# Shaping a minibinder against a histidine kinase

Target sequence: MVDSLDVIIVDDDPVVCNVIAMMIKLFYSWGQVYTFTKAEEAVSFCRKRKSSLAIFVLDVFLEEETGFGFLEAIVDRYPLAYQDTIIVTGNVSEDVINMCVASNITYLIEKPIRPYTLQMAVRAIVAKYIKFAKKILQDPVLAKSIDAF

Starting binder: MKKKKKISKKIIKAFAKILEKLLKLMMESVGGDPEDSEFFREVFPKFRKAIQKASKNPDDPKKPIENFTDFIKSIKFFIKMAEKPED

A model of the two together, with the target as the first chain:
């Protein structure tokens, strides 16, 4: 049974991974926080998980590919991946902005990461799911059908 | 036996019914939050197509049905949280 909404952080720099993980762990109680410095390892981990939902915090520029390439590699398993992604970058450029818009990625944060900006993005993603769940609860037949799973 | 479970037509019909209700709920929210509407309009057609494919070939690999089942279980988590007061 899935009982968490995990956060998956992918950034080449292990110090950045640790800082992001620390910022999230200060307020986040909806699941575990995982860090990866290699996109390939993150893809493998994502495919082994039982859940098809996660919050992704991704560097745009990874050693062997981009954060967008990582998302493309897992979107068949995580159909909501793009909507649940927070892109972080040391260099906000027209190309990065255009890629976010084309991919329907709402959350773009320039490094150095401000803790409040990251917190607001993460909370917005969680709130989206709570709002949807509350609408389901307004339909008792649907809620009962889902509970049978 | 243990290796492979055949998905019955009854189970596929149950999934289709749940999916159609979720799509109806999504459509009812279109007038509220455009991000919520676009978000679910892009996702649920993929699940609908996968369930339709499974209903025609129930012995085929079950990956899309497993993905939908995992999605439903993830939503159950948020339903439990939504039933509690938030501080």
């Amino acid at each position: 049974m899935v009982d968490s909404l995990d956060v998956i952080i992918v950034d080449d720099d292990p110090v950045v991974c640790n800082v992001i993980a620390m910022m999230i762990k200060l307020f986040y109680s909806w699941g575990q926080v995982y860090t990866f410095t290699k996109a390939e390892e993150a893809v493998s981990f994502c495919r082994k998980r039982k859940s098809s939902l996660a919050i992704f915090v991704l560097d745009v520029f990874l050693e062997e590919e981009t954060g967008f390439g990582f998302l493309e590699a897992i979107v068949d398993r995580y159909p909501l991946a793009y909507q649940d992604t927070i892109i972080v970058t040391g260099n906000v450029s027209e190309d990065v902005i255009n890629m976010c818009v084309a991919s329907n990625i709402t959350y773009l944060i320039e490094k150095p990461i401000r803790p409040y900006t990251l917190q607001m993005a993460v909370r917005a993603i969680v709130a989206k799911y709570i709002k949807f769940a509350k609408k389901i609860l307004q339909d008792p037949v649907l809620a009962k059908s889902i509970d049978a799973f | 036996m243990k290796k492979k479970k055949k998905i019955s037509k009854k189970i596929i019909k149950a999934f289709a019914k749940i999916l159609e209700k979720l799509l109806k709920l999504m459509m009812e929210s279109v007038g509220g939050d455009p991000e919520d509407s676009e978000f679910f309009r892009e996702v649920f057609p993929k699940f609908r197509k996968a369930i339709q494919k499974a209903s025609k070939n129930p012995d085929d690999p079950k990956k899309p049905i497993e993905n939908f089942t995992d999605f439903i279980k993830s939503i159950k988590f948020f339903i439990k949280m939504a039933e509690k007061p938030e501080d």

The target is a histidine kinase, possibly a single domain of it, from an unclassified deltaproteobacterium. The 87-residue binder meets it with three helices. Helix 1 lies along the target's C-terminal stretch, from F132 to F149, and helix 2 covers target P79 and L80. Helix 3 runs past target L53 toward W30, Y129 and L137.

All structures and effects on binding here are a model's predictions, not measurements. Each step applies several mutations to the parent, the best design so far. Mutations are always in the binder, and target residues are identified as such.

## The faces of helices 2 and 3

Are F39M, F71L and F78L harmful or helpful to the complex? Neither: predicted binding is about the same, and the parent stays. Position 39 moves from target L80 to Q83, and position 71 from target L53 to S52. L78 keeps target Y129, trading L5 for L53 and F132. These smaller side chains remain hydrophobic, which may be why they are tolerated.

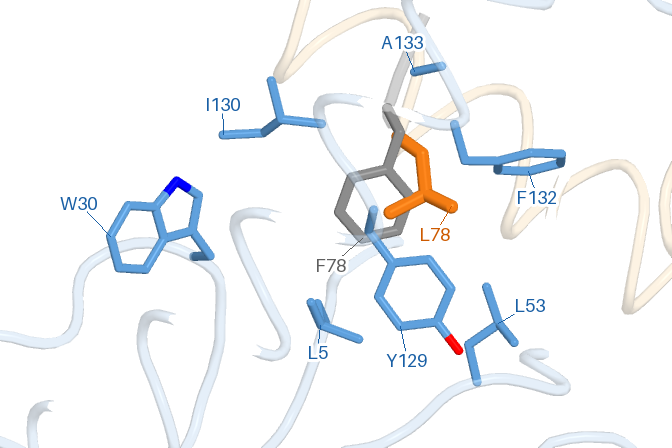
F78L is shown with the old side chain in gray, the new one in orange, and target residues including L5, L53, Y129 and F132 in blue. Here and below, any dashes link polar atoms that lie close in one sampled model; a bond that most other predictions lack is treated as absent in the text.

Do F39E, F44L and K80Q make a better, worse or equivalent binder? A worse one, by prediction, and the model cannot place it confidently. Only F39 had a steady contact, with target L80. A charged glutamate plausibly suits that nonpolar neighbour poorly.

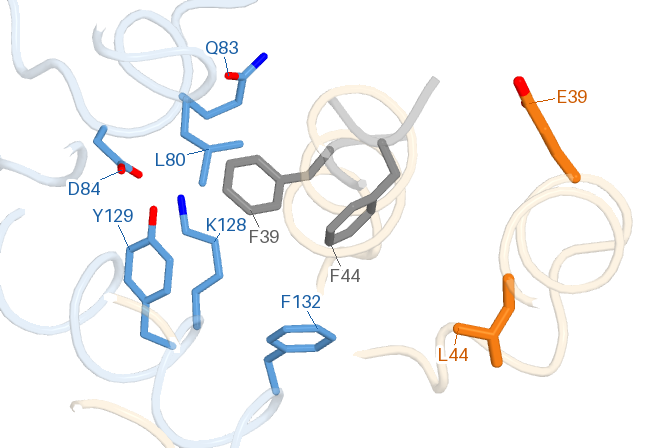
F39E and F44L are laid onto the parent's pose near target L80, Q83 and F132.

Where do K21Y, S74Y and E83D belong: stronger, weaker or unchanged? Predicted binding is weaker, with no reliable pose. In the parent, K21 touches target L142 and E83 touches target L137. S74 hydrogen-bonds to target S51 beside L53, where a tyrosine may be too bulky.

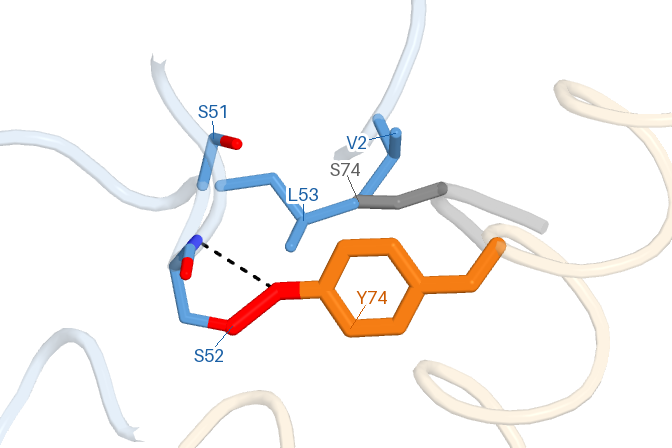
S74Y is shown near target S51, S52 and L53.

Is binding lost with D33W, N67W and E83F? Yes, it is predicted to decline, and the placement is uncertain. D33 had no steady partner, but the other mutations replace N67's hydrogen bond to the backbone of target D76 and E83's contact with target L137. The effects of the three new rings cannot be separated.

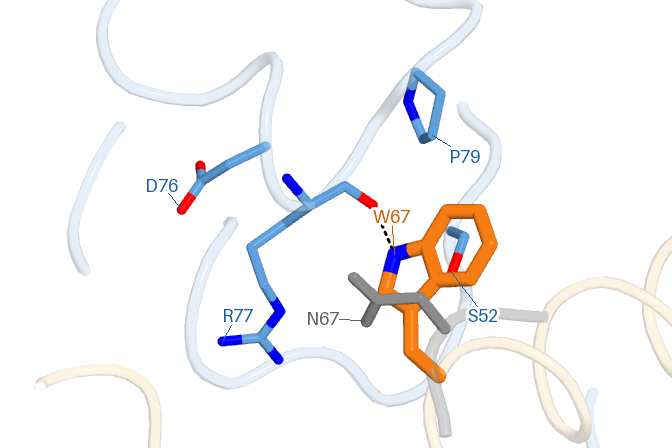
N67W is shown near target D76, R77 and P79.

What would you expect from D36L, E42R and D87N? Much stronger predicted binding, and this design becomes the parent. D36 had no steady contact, whereas L36 nestles against target F132, K128, K131 and K135. Lysine stems are nonpolar, so together with the phenylalanine they can accommodate a leucine. E42 only grazed target Q83, while R42 reaches target N104. N87 stays clear of the interface.

Helix 1 also gains contacts, L19 with target F149 and V30 with target F132, although K21 leaves target L142. L36 is the likeliest contributor, but it is never tested alone.

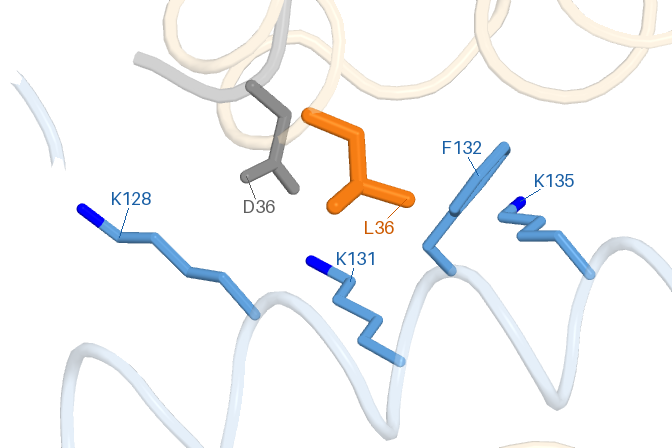
D36L is shown among target K128, K131, F132 and K135.

## Along helix 3

Do K46F, K73R and M81V help or harm? They harm predicted binding greatly. Yet F46 finds target P79, R73 trades a faint touch on target V2 for a hydrogen bond to the K50 backbone, and V81 goes from grazing target W30 to contacting I130. Meanwhile, L19 and M26 lose their target contacts. Local gains may come at the expense of the fit elsewhere.

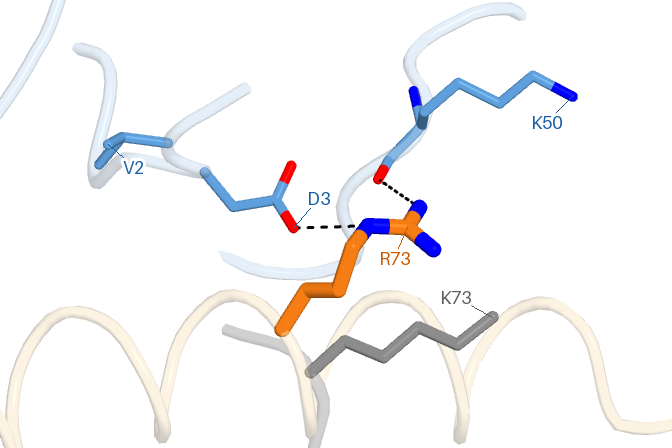
K73R is shown with target V2, D3 and K50.

Is the design with F40Y, I75R and F78L better, worse or equivalent? Far worse, by prediction, and without a dependable pose. F40 and I75 both lay against target F132, and their replacements bring a hydroxyl and a charge to that nonpolar surface. This seems a likelier cause than F78L, which was tolerated in the first step.

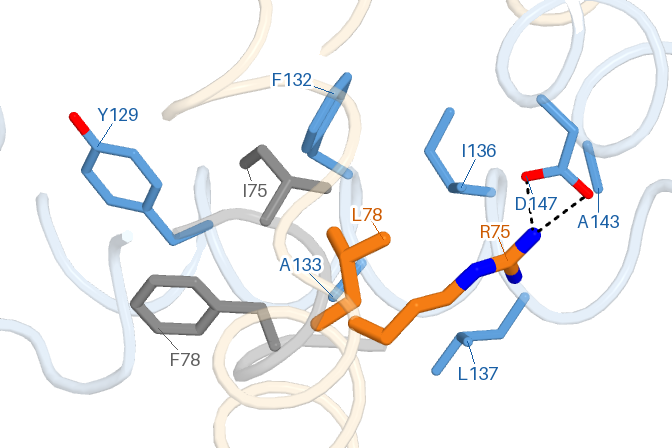
F78L and I75R are shown near target Y129, F132 and I136.

How would you sort F44L, D70T and K76V: stronger, weaker or unchanged? Predicted binding is much weaker. T70 touches target S52 but gives up the salt bridge to target R77. V76 retains target I146 but cannot make lysine's hydrogen bonds to the backbone of target D147 and F149. L44 loses a marginal contact with target F132. The missing polar links probably matter most.

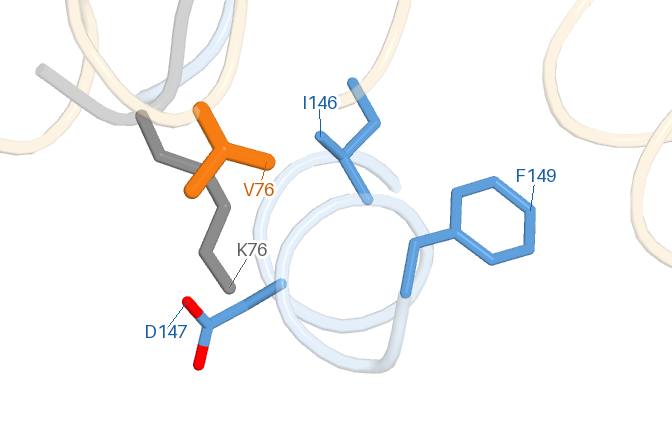
K76V is shown beside target I146, D147 and F149.

## Around target L80, F132 and F149

Is binding lost with D33W, F39Y and F44M? Yes, the predicted decline is large. W33 abandons the salt bridge to target K131 and settles on L80, K128, Y129 and F132. Position 39 leaves target Q83, K128 and Y129 for P79, and M44 has no steady partner. The whole binder shifts, perhaps because tryptophan competes for the surface F39 occupied.

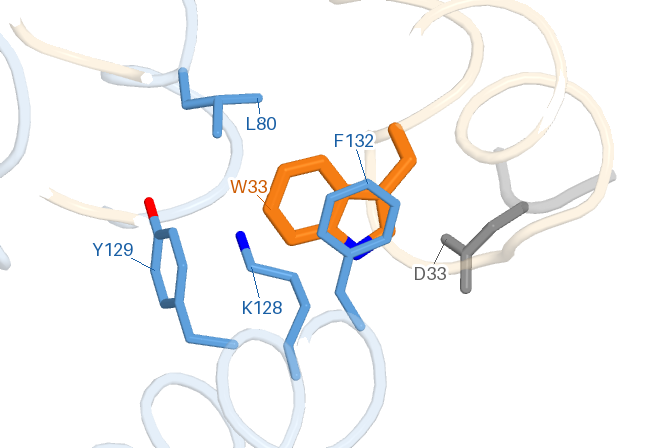
D33W is shown near target L80, K128, Y129 and F132, with the parent laid onto the new pose.

What should follow from F39S, V43L and F71H? Expect much weaker binding. S39 only brushes target L80 and Q83, and L43 moves from target P79 and L80 to L53. H71 keeps none of phenylalanine's contacts with target L53, L80 and F132. The pose shifts, and the polar replacements probably cover this hydrophobic patch poorly.

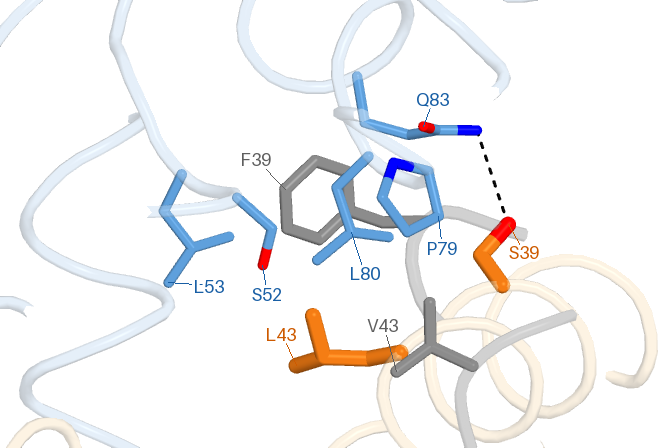
F39S and V43L are shown near target L53, P79, L80 and Q83, with the parent laid onto the new pose.

Are L19M, R42S and K76L helpful or harmful? Very harmful, the model predicts, and it settles on no pose. L19 had met target F149, and R42 target N104. Like valine earlier, leucine at 76 cannot supply the side-chain hydrogen bonds to the target's C-terminal backbone, a possible shared cause.

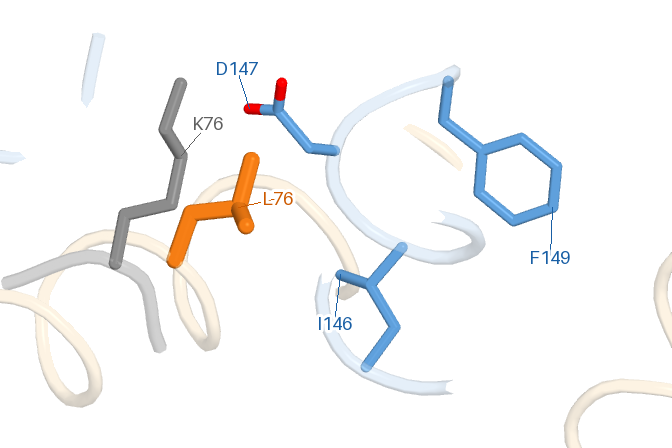
K76L is shown near target I146, D147 and F149.

How do L22I, V30Y and E83D compare with the parent? They give a far worse predicted binder whose position is uncertain. The original residues touched target F149, F132 and L137, respectively. Tyrosine may crowd F132, but the contacts do not single out a cause.

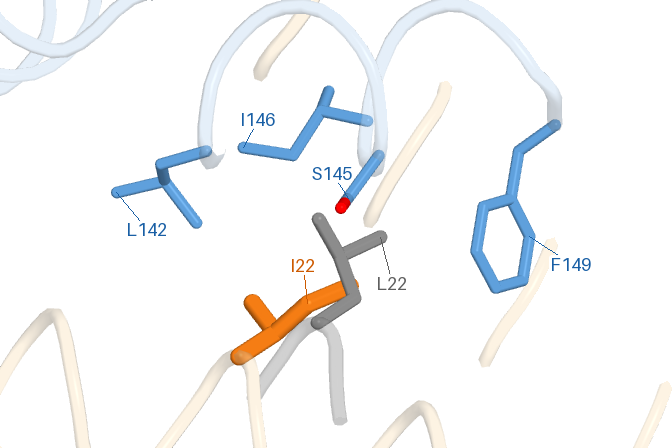
L22I is shown near target L142, I146 and F149.

Do V43A, F71W and F77E leave binding stronger, weaker or unchanged? Much weaker, by prediction. A43 keeps target L80 but loses P79. W71 lies against target S52, P79 and L80, giving up L53 and F132. F77 had covered target D3, S4 and W30, whereas E77 only skims V2 and S4. Poorer hydrophobic packing and an acid near target D3 could both contribute.

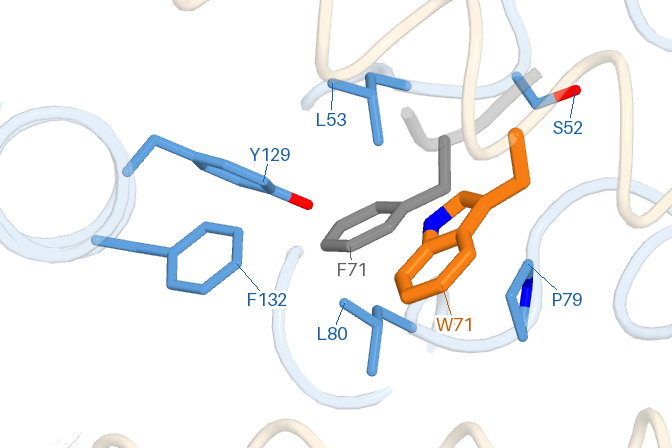
F71W is shown among target S52, L53, P79, L80 and F132.

Is binding lost with L36I, E38D and F39R? Yes, it is predicted to fall sharply, with no trustworthy pose. E38 had only grazed target N104. Arginine at 39 would bring positive charge toward target K128, and isoleucine's branching may fit less well than leucine against target F132 and the lysines.

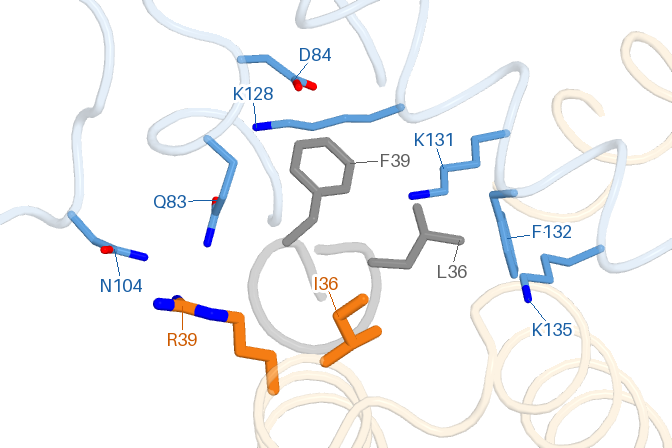
F39R and L36I are laid onto the parent's pose near target Q83, K128, K131 and F132.

## Where helix 3 meets target W30 and Y129

What would you expect from S29A, F77A and I79M? Stronger predicted binding, and this design becomes the parent. A29, like serine, makes only light contact near target K135 and L142. A77 keeps target D3 but lets go of S4 and W30, and M79 meets the same target A133, I136 and L137 as isoleucine did. Elsewhere, L25 gains target V141 and F39 regains target L80.

The contacts do not clearly explain the gain. Alanine favors helices, which may help, and a ring at 77 appears dispensable.

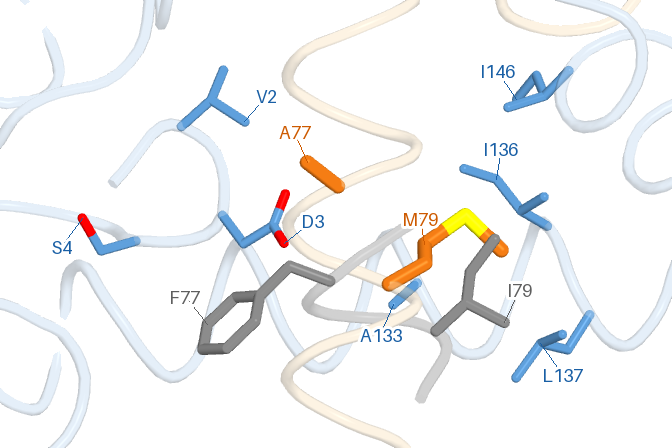
I79M and F77A are shown with target D3, S4, A133, I136 and L137.

Do F40W, S74L and P85I help or harm? They do substantial predicted harm. W40 keeps target F132 but loses L80, and position 85 remains out of contact. L74 touches target S4, L5, L53 and Y129 but sacrifices serine's hydrogen bonds to target S52. Together with S74Y, this suggests that a small polar residue fits best here.

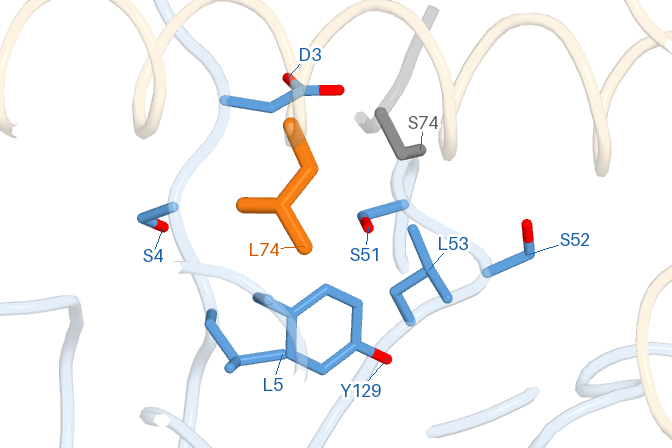
S74L is shown among target S4, L5, S52, L53 and Y129.

Do A29E, E38N and F78M give a better, worse or equivalent binder? A far worse one, by prediction. E29 turns a light touch on target K135 into a salt bridge, and position 38 still has no steady partner. M78 retains target L5 and Y129 but loses W30 and I130. The binder shifts, pulling L19 and L22 off target F149. Since leucine at 78 was tolerated in the starting design, losing the ring may not be the whole explanation.

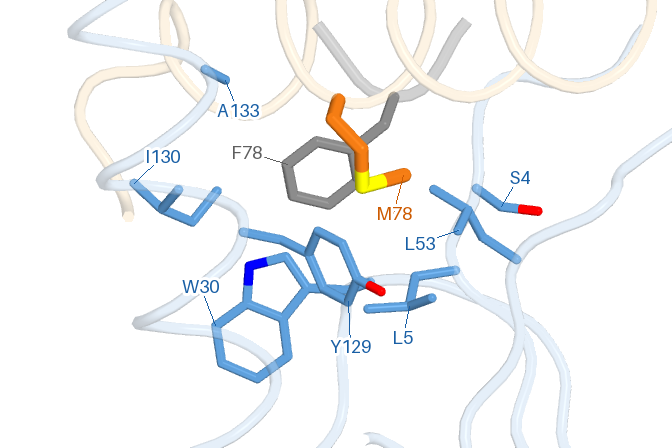
F78M is shown near target L5, W30, Y129 and I130.

## What this target wants

The best design carries D36L, E42R and D87N together with S29A, F77A and I79M. It is predicted to bind far better than the starting binder, with a confidently modelled interface.

Final binder: MKKKKKISKKIIKAFAKILEKLLKLMMEAVGGDPELSEFFRRVFPKFRKAIQKASKNPDDPKKPIENFTDFIKSIKAFMKMAEKPEN

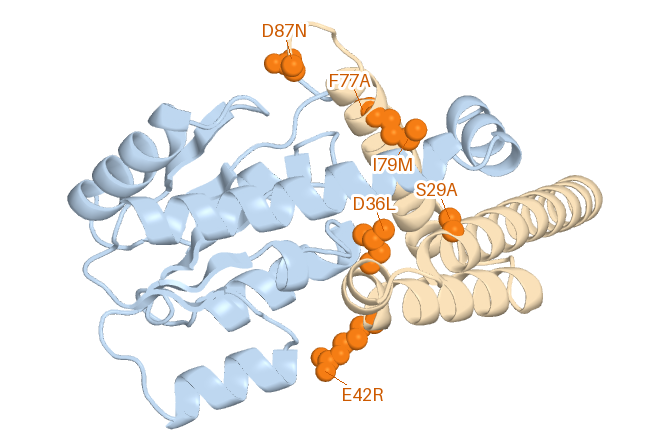
The final complex shows the target in pale blue, the binder in pale orange and the changed side chains as orange spheres.

The predictions favor a broad hydrophobic face. Binder L36, F39, F40, V43, F71 and I75 cover the region around target L80, Y129 and F132, with leucine at 36 also lying along the lysine stems. F78 and M79 extend that face toward target W30 and L137, while F15, L19 and L22 gather around target F149.

They also favor keeping the polar links: acids at 33 and 70 for target K131 and R77, a small hydrogen-bonding residue at 74, and lysine at 76 for the target's C-terminal backbone. Alanine suffices at 29 and 77.

Because mutations come in groups, the cautions are inferences. The predictions disfavor charged or polar replacements at 39, 71 and 75, bulk at 33 and 74, and new contacts that come with a shift of the whole binder.